The target is a bacterial TIGR03067 domain-containing protein, with this sequence: MMRGLIGGSLLPVLLAACSTTREVFPPLAGHWLPQSAVLGGQDFPVSNFDGAALNLTTESYEFAGDWGTYVLLDWDGSGGMDIHGVHGPNAGRTIPAIYELDWDQLVICYQLGAGDRPEGFESPAGSQVLLVRYSRGL

The starting nanobody, numbered sequentially along its chain: QVQLVEYGGGSVQAGGYLRLSCVASGSISSIKTMGWYRQAPGKERELVASIWNSGFTLYADSVKGRFTISRDNAKNTVYLQMNSLKPEDTAVYYCAAVEGILRSPDYWGQGTQVTVSS

Predicted starting complex, target first:
């Protein structure tokens, strides 16, 4: 049984699938504590969040009484994220975002203004792009 | 419900100054941020300046150093001091208020015209 017979009997893909079927991929769901933020190219005091945490489930968000759903675009630990307000001040609105998750560290870059989804993890001067770095709480 | 009313628009020559004010009324206790946006003919509405309850301020690059946002909590009023005005500052200026932390404005004033002639 050679690689040419499916190098795969080696079926390294199958074994990889077996060995990676529960690839340790941290869940996005969690209780996320703001550690730092940048808005419009300026340090944004985390005290402006009034001690609130970002609470994520597999499909919902809650932040300071504002809640709704979110959708990941092309999940693989980073990528696009749409935040859909359902109840509260954001009801009926979509916040385009990007995210990057590394176990206990989550970075979300939010387009709070009228512009397009952020293309990188930066907050340009004069923009309404909010970059927040979170740590996993609890 | 929040209502916003702008005052202080008008016409000035380049190099002049104006002061805009925005009076908020209604259910204002939930407001986290107030600010000023502007829209010139044929352009998209853009942020000019905003101020958080913490005193954090944000300015568009085009107005930084010339415009100052401030607030008077006793009067529920936000001001925009506009110095060294340029023809490019000609626009309708809108007061805006935000209830949430991670969102665009919920409430808008009717707008006030600012015209800067060369």
């Amino acid at each position: 049984m050679m690689r040419g017979l499916i190098g795969g009997s080696l079926l390294p893909v199958l074994l990889a699938a077996c060995s990676t079927t529960r690839e340790v991929f941290p869940p996005l769901a969690g209780h996320w504590l703001p550690q730092s933020a940048v808005l419009g190219g300026q340090d944004f005091p985390v005290s402006n969040f009034d001690g609130a945490a970002l609470n994520l489930t597999t499909e919902s968000y809650e932040f300071a009484g504002d809640w709704g759903t979110y959708v990941l675009l092309d999940w693989d630990g980073s990528g696009g994220m749409d935040i859909h307000g359902v109840h509260g001040p954001n009801a009926g609105r979509t916040i385009p975002a990007i995210y990057e998750l590394d176990w206990d560290q989550l970075v979300i870059c939010y387009q709070l203004g009228a512009g397009d989804r952020p293309e990188g993890f930066e907050s340009p001067a004069g923009s309404q792009v909010l970059l927040v770095r979170y740590s996993r709480g609890l | 419900q929040v209502q916003l009313v702008e005052y202080g628009g008008g016409s000035v020559q380049a190099g002049g100054y104006l002061r805009l004010s925005c009076v908020a009324s209604g259910s204002i206790s939930s407001i986290k941020t107030m600010g000023w946006y502007r829209q010139a003919p044929g352009k998209e509405r853009e942020l000019v300046a905003s101020i958080w309850n913490s005193g954090f301020t944000l300015y568009a690059d085009s107005v930084k150093g010339r415009f100052t946002i401030s607030r008077d909590n006793a009067k529920n009023t936000v001001y925009l001091q506009m110095n060294s005005l340029k023809p490019e500052d000609t626009a309708v200026y809108y007061c805006a208020a935000v209830e949430g932390i991670l969102r665009s404005p919920d409430y808008w004033g009717q707008g006030t015209q600012v015209t800067v002639s060369s």

Every structure and binding effect here is computed, and none is measured.

We begin with Ser54Asn and Ser104Arg, and predicted affinity falls. In the starting binder, Ser54 in CDR2 hydrogen-bonds to the target's Asn48, while Ser104 in CDR3 grazes its Arg93 and Leu112. The candidate has no reliable pose. An arginine beside Arg93 could be repelled, but we cannot separate the two mutations.

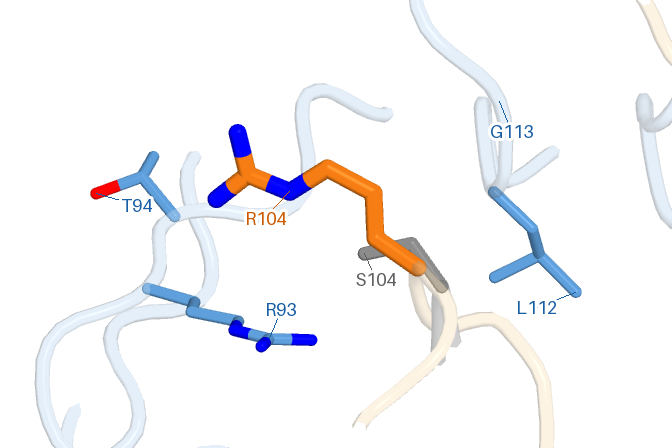
Ser104Arg, laid onto the earlier pose near the target's Arg93 and Leu112, with the old side chain gray, the new one orange and target residues blue. Each close-up shows one of several predicted models, with close polar atoms joined by dashes; only those that persist from model to model count as bonds in the text.

Ile101Trp, in CDR3, is predicted to destabilize the complex. The isoleucine rests against the target's Phe49 and Phe63, and with tryptophan the binder cannot be placed with confidence. This greasy patch may lack room for so large a ring system.

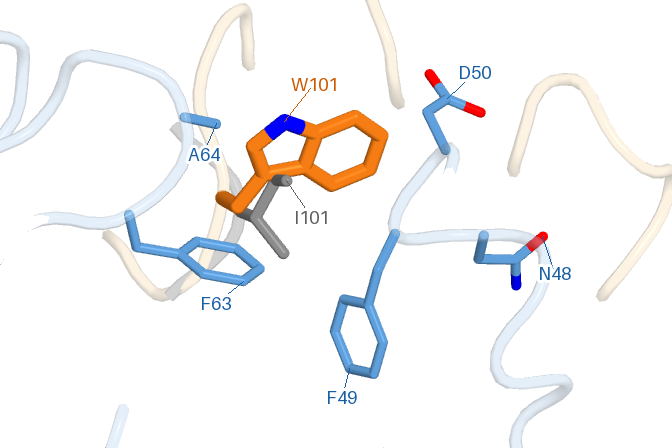
Ile101Trp beside the target's Phe49 and Phe63.

With Leu58Val in CDR2, predicted affinity falls. Leucine lies against the target's Leu39 and Gly40. Valine is also nonpolar but shorter, so perhaps it cannot reach them, although the pose is too uncertain to tell.

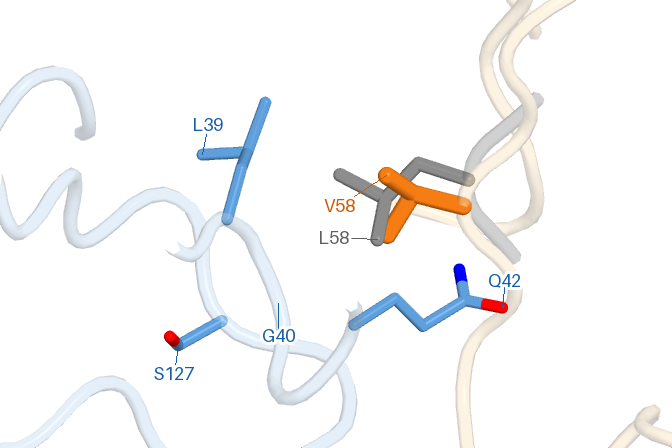
Leu58Val near the target's Leu39 and Gly40.

Now take Ser54Asp with Arg103Ser: predicted affinity rises sharply. Aspartate keeps the hydrogen bond to the target's Asn48. In CDR3, Arg103 lies against the target's Pro89 and Asn90, whereas serine keeps only Pro89. The binder's Phe56 also loses touch with the target's Pro45, so added contacts do not explain the gain. Removing a positive charge near the target's Arg93 may help, though neither mutation is tested alone. Both go into the new incumbent, our best design so far.

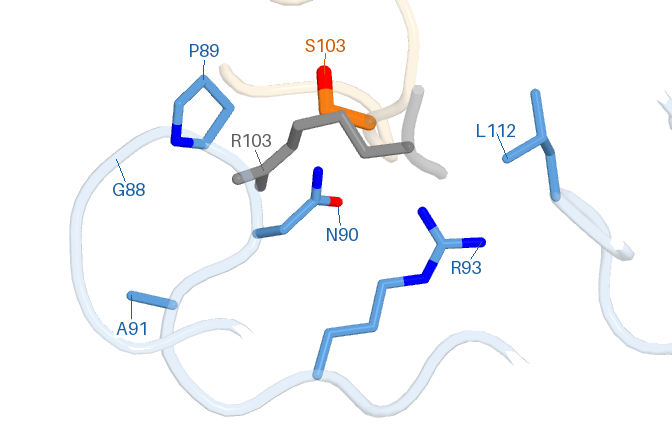
Arg103Ser near the target's Pro89, Asn90 and Arg93.

Thr57Ile leaves predicted affinity about level. This CDR2 residue hydrogen-bonds to the target's Gln42 through its backbone, which isoleucine does equally well. We keep threonine.

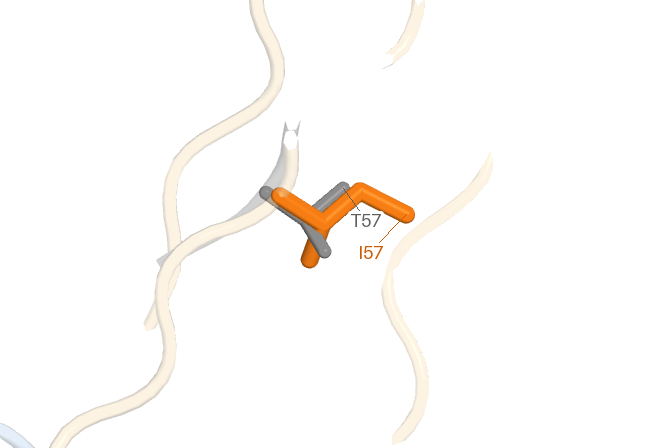
Thr57Ile, with no target residue close enough to be drawn.

Next door, Phe56Leu is predicted to destabilize the complex severely. The phenylalanine nestles among the target's Leu39, Gln42 and Phe44, and the leucine candidate finds no dependable pose. Being hydrophobic is apparently not enough here, and the broad, flat ring probably matters.

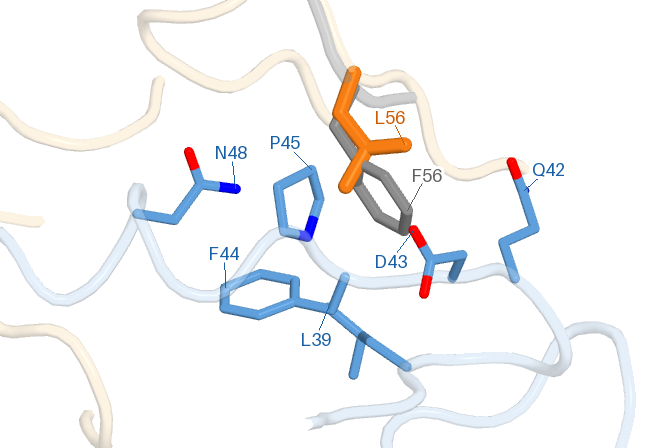
Phe56Leu among the target's Leu39, Gln42 and Phe44.

Asp106Ile, in CDR3, makes little difference to predicted affinity. Both side chains only brush the target's Pro89, and the incumbent stands.

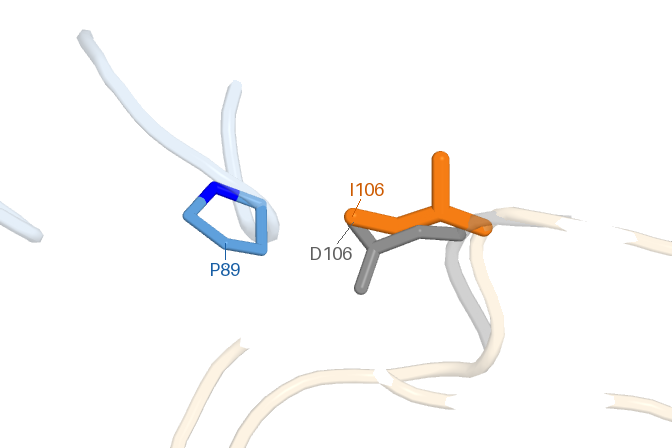
Asp106Ile beside the target's Pro89.

At the same position, Asp106Asn is predicted to stabilize the complex greatly. Asparagine settles against the target's Pro89 and hydrogen-bonds to its backbone, although the binder's Leu102 loses contact with the target's Leu130. Isoleucine also removes the charge, to no benefit, so the likely advantage is the amide, which can donate a hydrogen bond to a backbone carbonyl. Asn106 joins the incumbent.

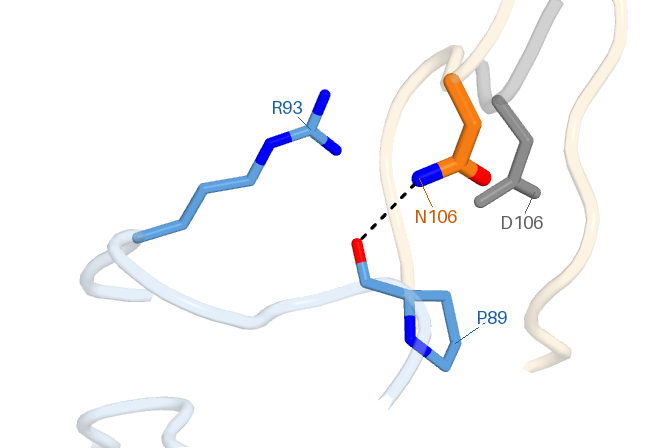
Asp106Asn near the target's Pro89 and Arg93.

For Ile28Thr in CDR1, predicted affinity hardly moves. Neither residue makes lasting contact with the target, and we retain isoleucine.

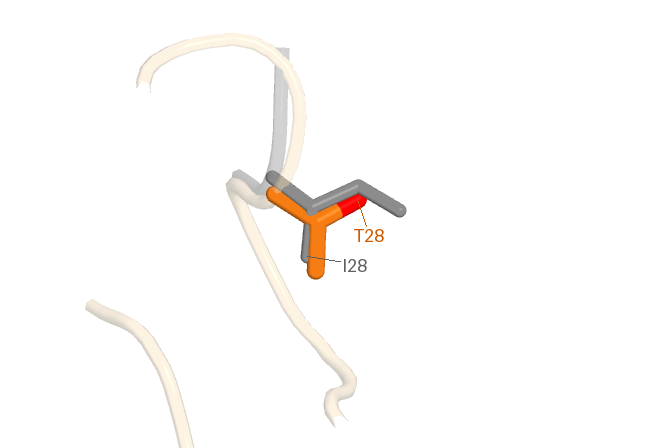
Ile28Thr, with no target residue near enough to appear.

When we combine Asp54Lys and Phe56Tyr, predicted affinity falls. Lysine trades the hydrogen bond with the target's Asn48 for one to the Ser47 backbone and a salt bridge with Asp50. The incumbent's Phe56 covers the target's Leu39, Gln42, Phe44 and, once again, Pro45. Tyrosine hydrogen-bonds to Gln42 and keeps Phe44 and Pro45, but leaves Leu39. The binder's Ile101 also slips off the target's Phe63. The new polar bonds, which compete with water, may not repay the lost nonpolar packing.

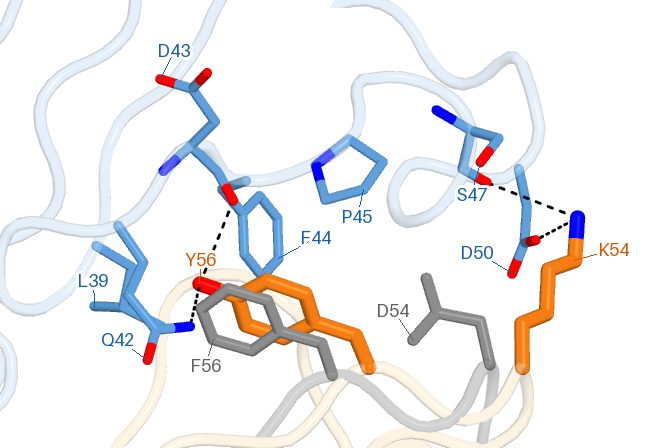
Asp54Lys and Phe56Tyr near the target's Leu39, Gln42, Phe44, Ser47 and Asp50.

Leu102Gly, in CDR3, is predicted to destabilize the complex. Leucine presses against the target's Phe63 and Tyr110, and its backbone hydrogen-bonds to Asn90. Glycine merely skims Pro89 and Asn90. The binder's Ser103 shifts from Pro89 to the target's Ile95 and Leu112 and takes over the backbone bond to Asn90, while framework Tyr37 loses its hydrogen bond to the target's Gln128. The rearrangement seems a poor substitute for leucine's hydrophobic anchor.

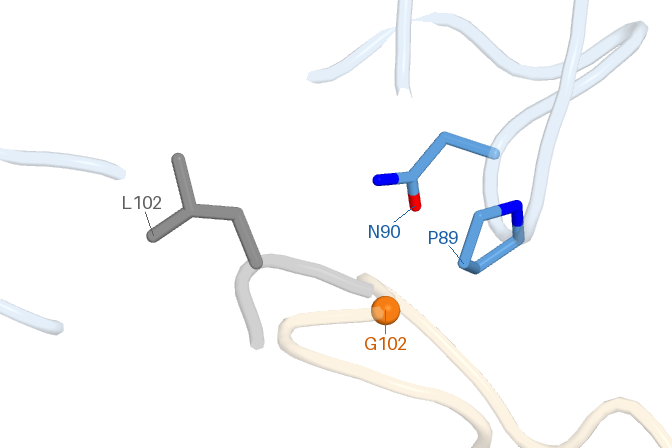
Leu102Gly near the target's Pro89 and Asn90, with the old binder laid onto the new pose.

With Thr33Ser, Glu99Leu, Ile101Val and Ser104Gly together, predicted affinity rises. Position 33, in CDR1, has no sustained target contact either way. In CDR3, Leu99 sits on the target's Pro89 as glutamate did, offering that ring an uncharged partner. Val101 keeps the target's Phe49 and Phe63 and adds Phe44. Ser104 by now hydrogen-bonds to the target's Arg93 through both side chain and backbone, and glycine preserves the backbone bond. The fit may be snugger, but no single mutation can claim the gain. All four carry forward.

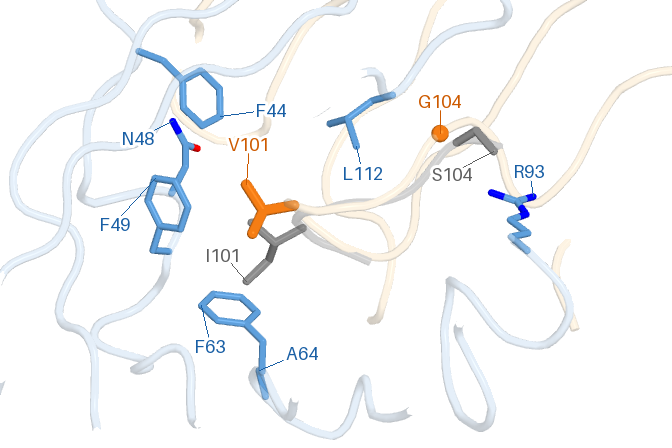
Ile101Val and Ser104Gly near the target's Phe44, Phe49, Phe63 and Arg93.

Consider Phe56Tyr, Thr57Ile, Tyr59Leu and Pro105Leu: predicted affinity falls steeply. In the incumbent, Phe56 supplies its ring packing and Tyr59 grazes the target's Gly126, while the backbones of Thr57 and Pro105 bond to the target's Gln42 and Arg93, respectively. No trustworthy pose emerges for the candidate. Thr57Ile was neutral alone, so suspicion rests on the others, including the loss of a proline that may brace CDR3.

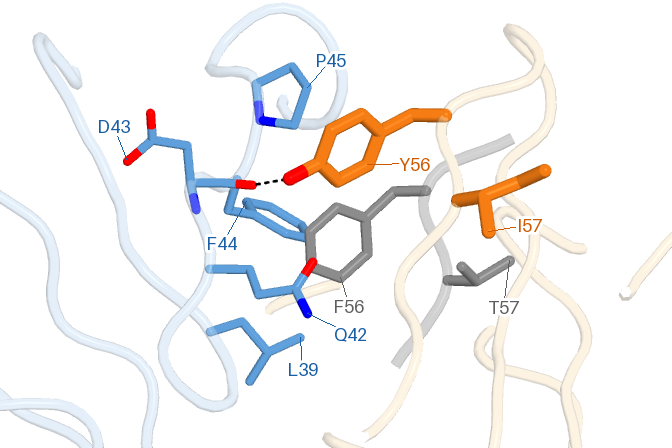
Phe56Tyr and Thr57Ile near the target's Leu39, Gln42, Phe44 and Pro45.

Phe56Met, Gly100Met, Ser103Thr and Asn106Tyr are together predicted to destabilize the complex heavily. Met56 keeps the target's Leu39, Gln42 and Phe44 but misses Pro45. Met100 reaches the target's Phe63, Asp66 and Pro89, where glycine only brushed Pro89, and the binder's Val101 loses Phe63. Thr103 leans more firmly than serine on the target's Pro89 and Asn90. Tyr106 stays on Pro89 but gives up the hydrogen bond. The added bulk may displace better interactions, though we cannot assign the blame.

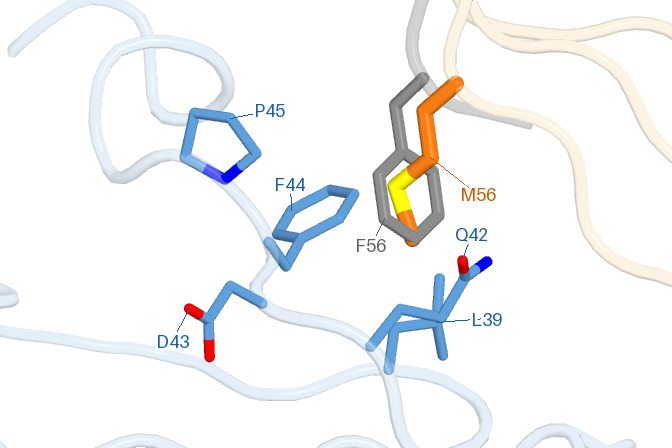
Phe56Met among the target's Leu39, Gln42, Phe44 and Pro45.

After Phe56Asn, Thr57Leu, Leu58Pro and Leu99Arg, predicted affinity falls a long way. The binder's position is now uncertain, so we can only reason from what is replaced. Phe56 and Leu58 cover the target's Leu39, the Thr57 backbone bonds to its Gln42, and Leu99 rests on its Pro89. Polar side chains probably suit these packing sites poorly, and proline could distort the CDR2 backbone.

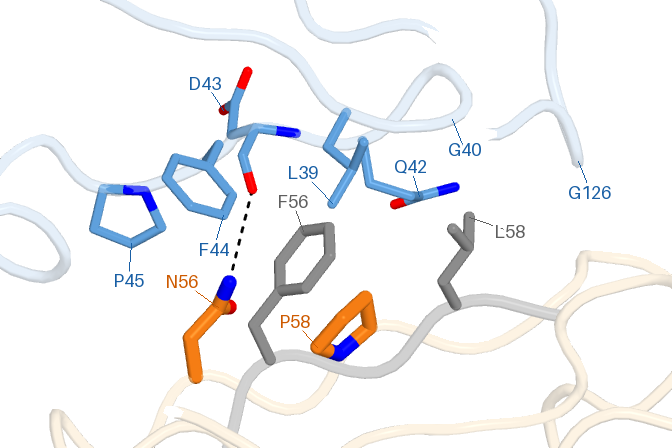
Phe56Asn and Leu58Pro near the target's Leu39, Gly40, Gln42 and Phe44.

Ser103Arg with Gly104Ser restores two starting residues and is predicted to destabilize the complex strongly. Ser103 has only light contacts, whereas arginine lies against the target's Pro89 and Asn90 and hydrogen-bonds to both. However, it also brings positive charge close to the target's Arg93. Ser104 bonds to Arg93 through its side chain in place of glycine's backbone bond, and the binder's Val101 loses the target's Phe63. Charge repulsion would fit both this loss and the earlier gain when Arg103 was removed, but each comparison involves a second mutation.

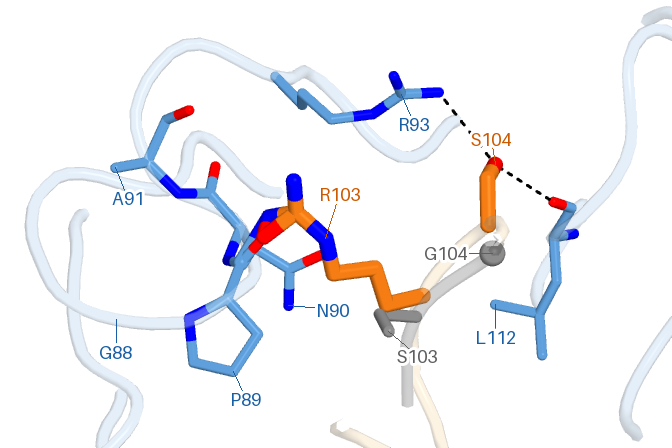
Ser103Arg and Gly104Ser near the target's Pro89, Asn90 and Arg93.

The best design overall therefore carries Thr33Ser, Ser54Asp, Glu99Leu, Ile101Val, Arg103Ser, Ser104Gly and Asp106Asn. Its interface is modelled with confidence, and its predicted affinity is far above that of the starting nanobody.

Here is its sequence: QVQLVEYGGGSVQAGGYLRLSCVASGSISSIKSMGWYRQAPGKERELVASIWNDGFTLYADSVKGRFTISRDNAKNTVYLQMNSLKPEDTAVYYCAAVLGVLSGPNYWGQGTQVTVSS

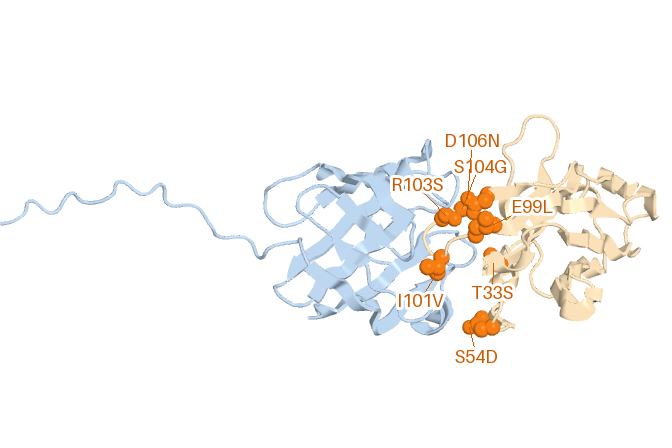
The final complex, with the target pale blue, the binder pale orange and the side chains that differ from the start as orange spheres.

So what does this target want? The predictions favor well-fitted nonpolar side chains over its hydrophobic surface. In CDR2, that means phenylalanine at 56 and leucine at 58, which join Trp52 around the target's Leu39. In CDR3, it means a compact valine or isoleucine at 101 and leucine at 102, against the target's Phe49, Phe63 and Tyr110.

Around the target's Pro89 and Arg93, the predictions favor an asparagine at binder position 106 that can bond to the Pro89 backbone. Less certainly, they favor leucine at 99 and small, uncharged residues at 103 and 104, with the loop's backbone bonding to Arg93. The best design also keeps polar links from its Lys32, Tyr37 and Asp54 to the target's Asp50, Gln128 and Asn48, respectively.

The predictions argue against replacing the binder's Phe56, shortening Leu58 or Leu102, putting a bulky ring at 101 and, probably, placing arginine near the target's Arg93. Extra hydrogen bonds or salt bridges give no assurance of higher predicted affinity when hydrophobic packing is lost along the way.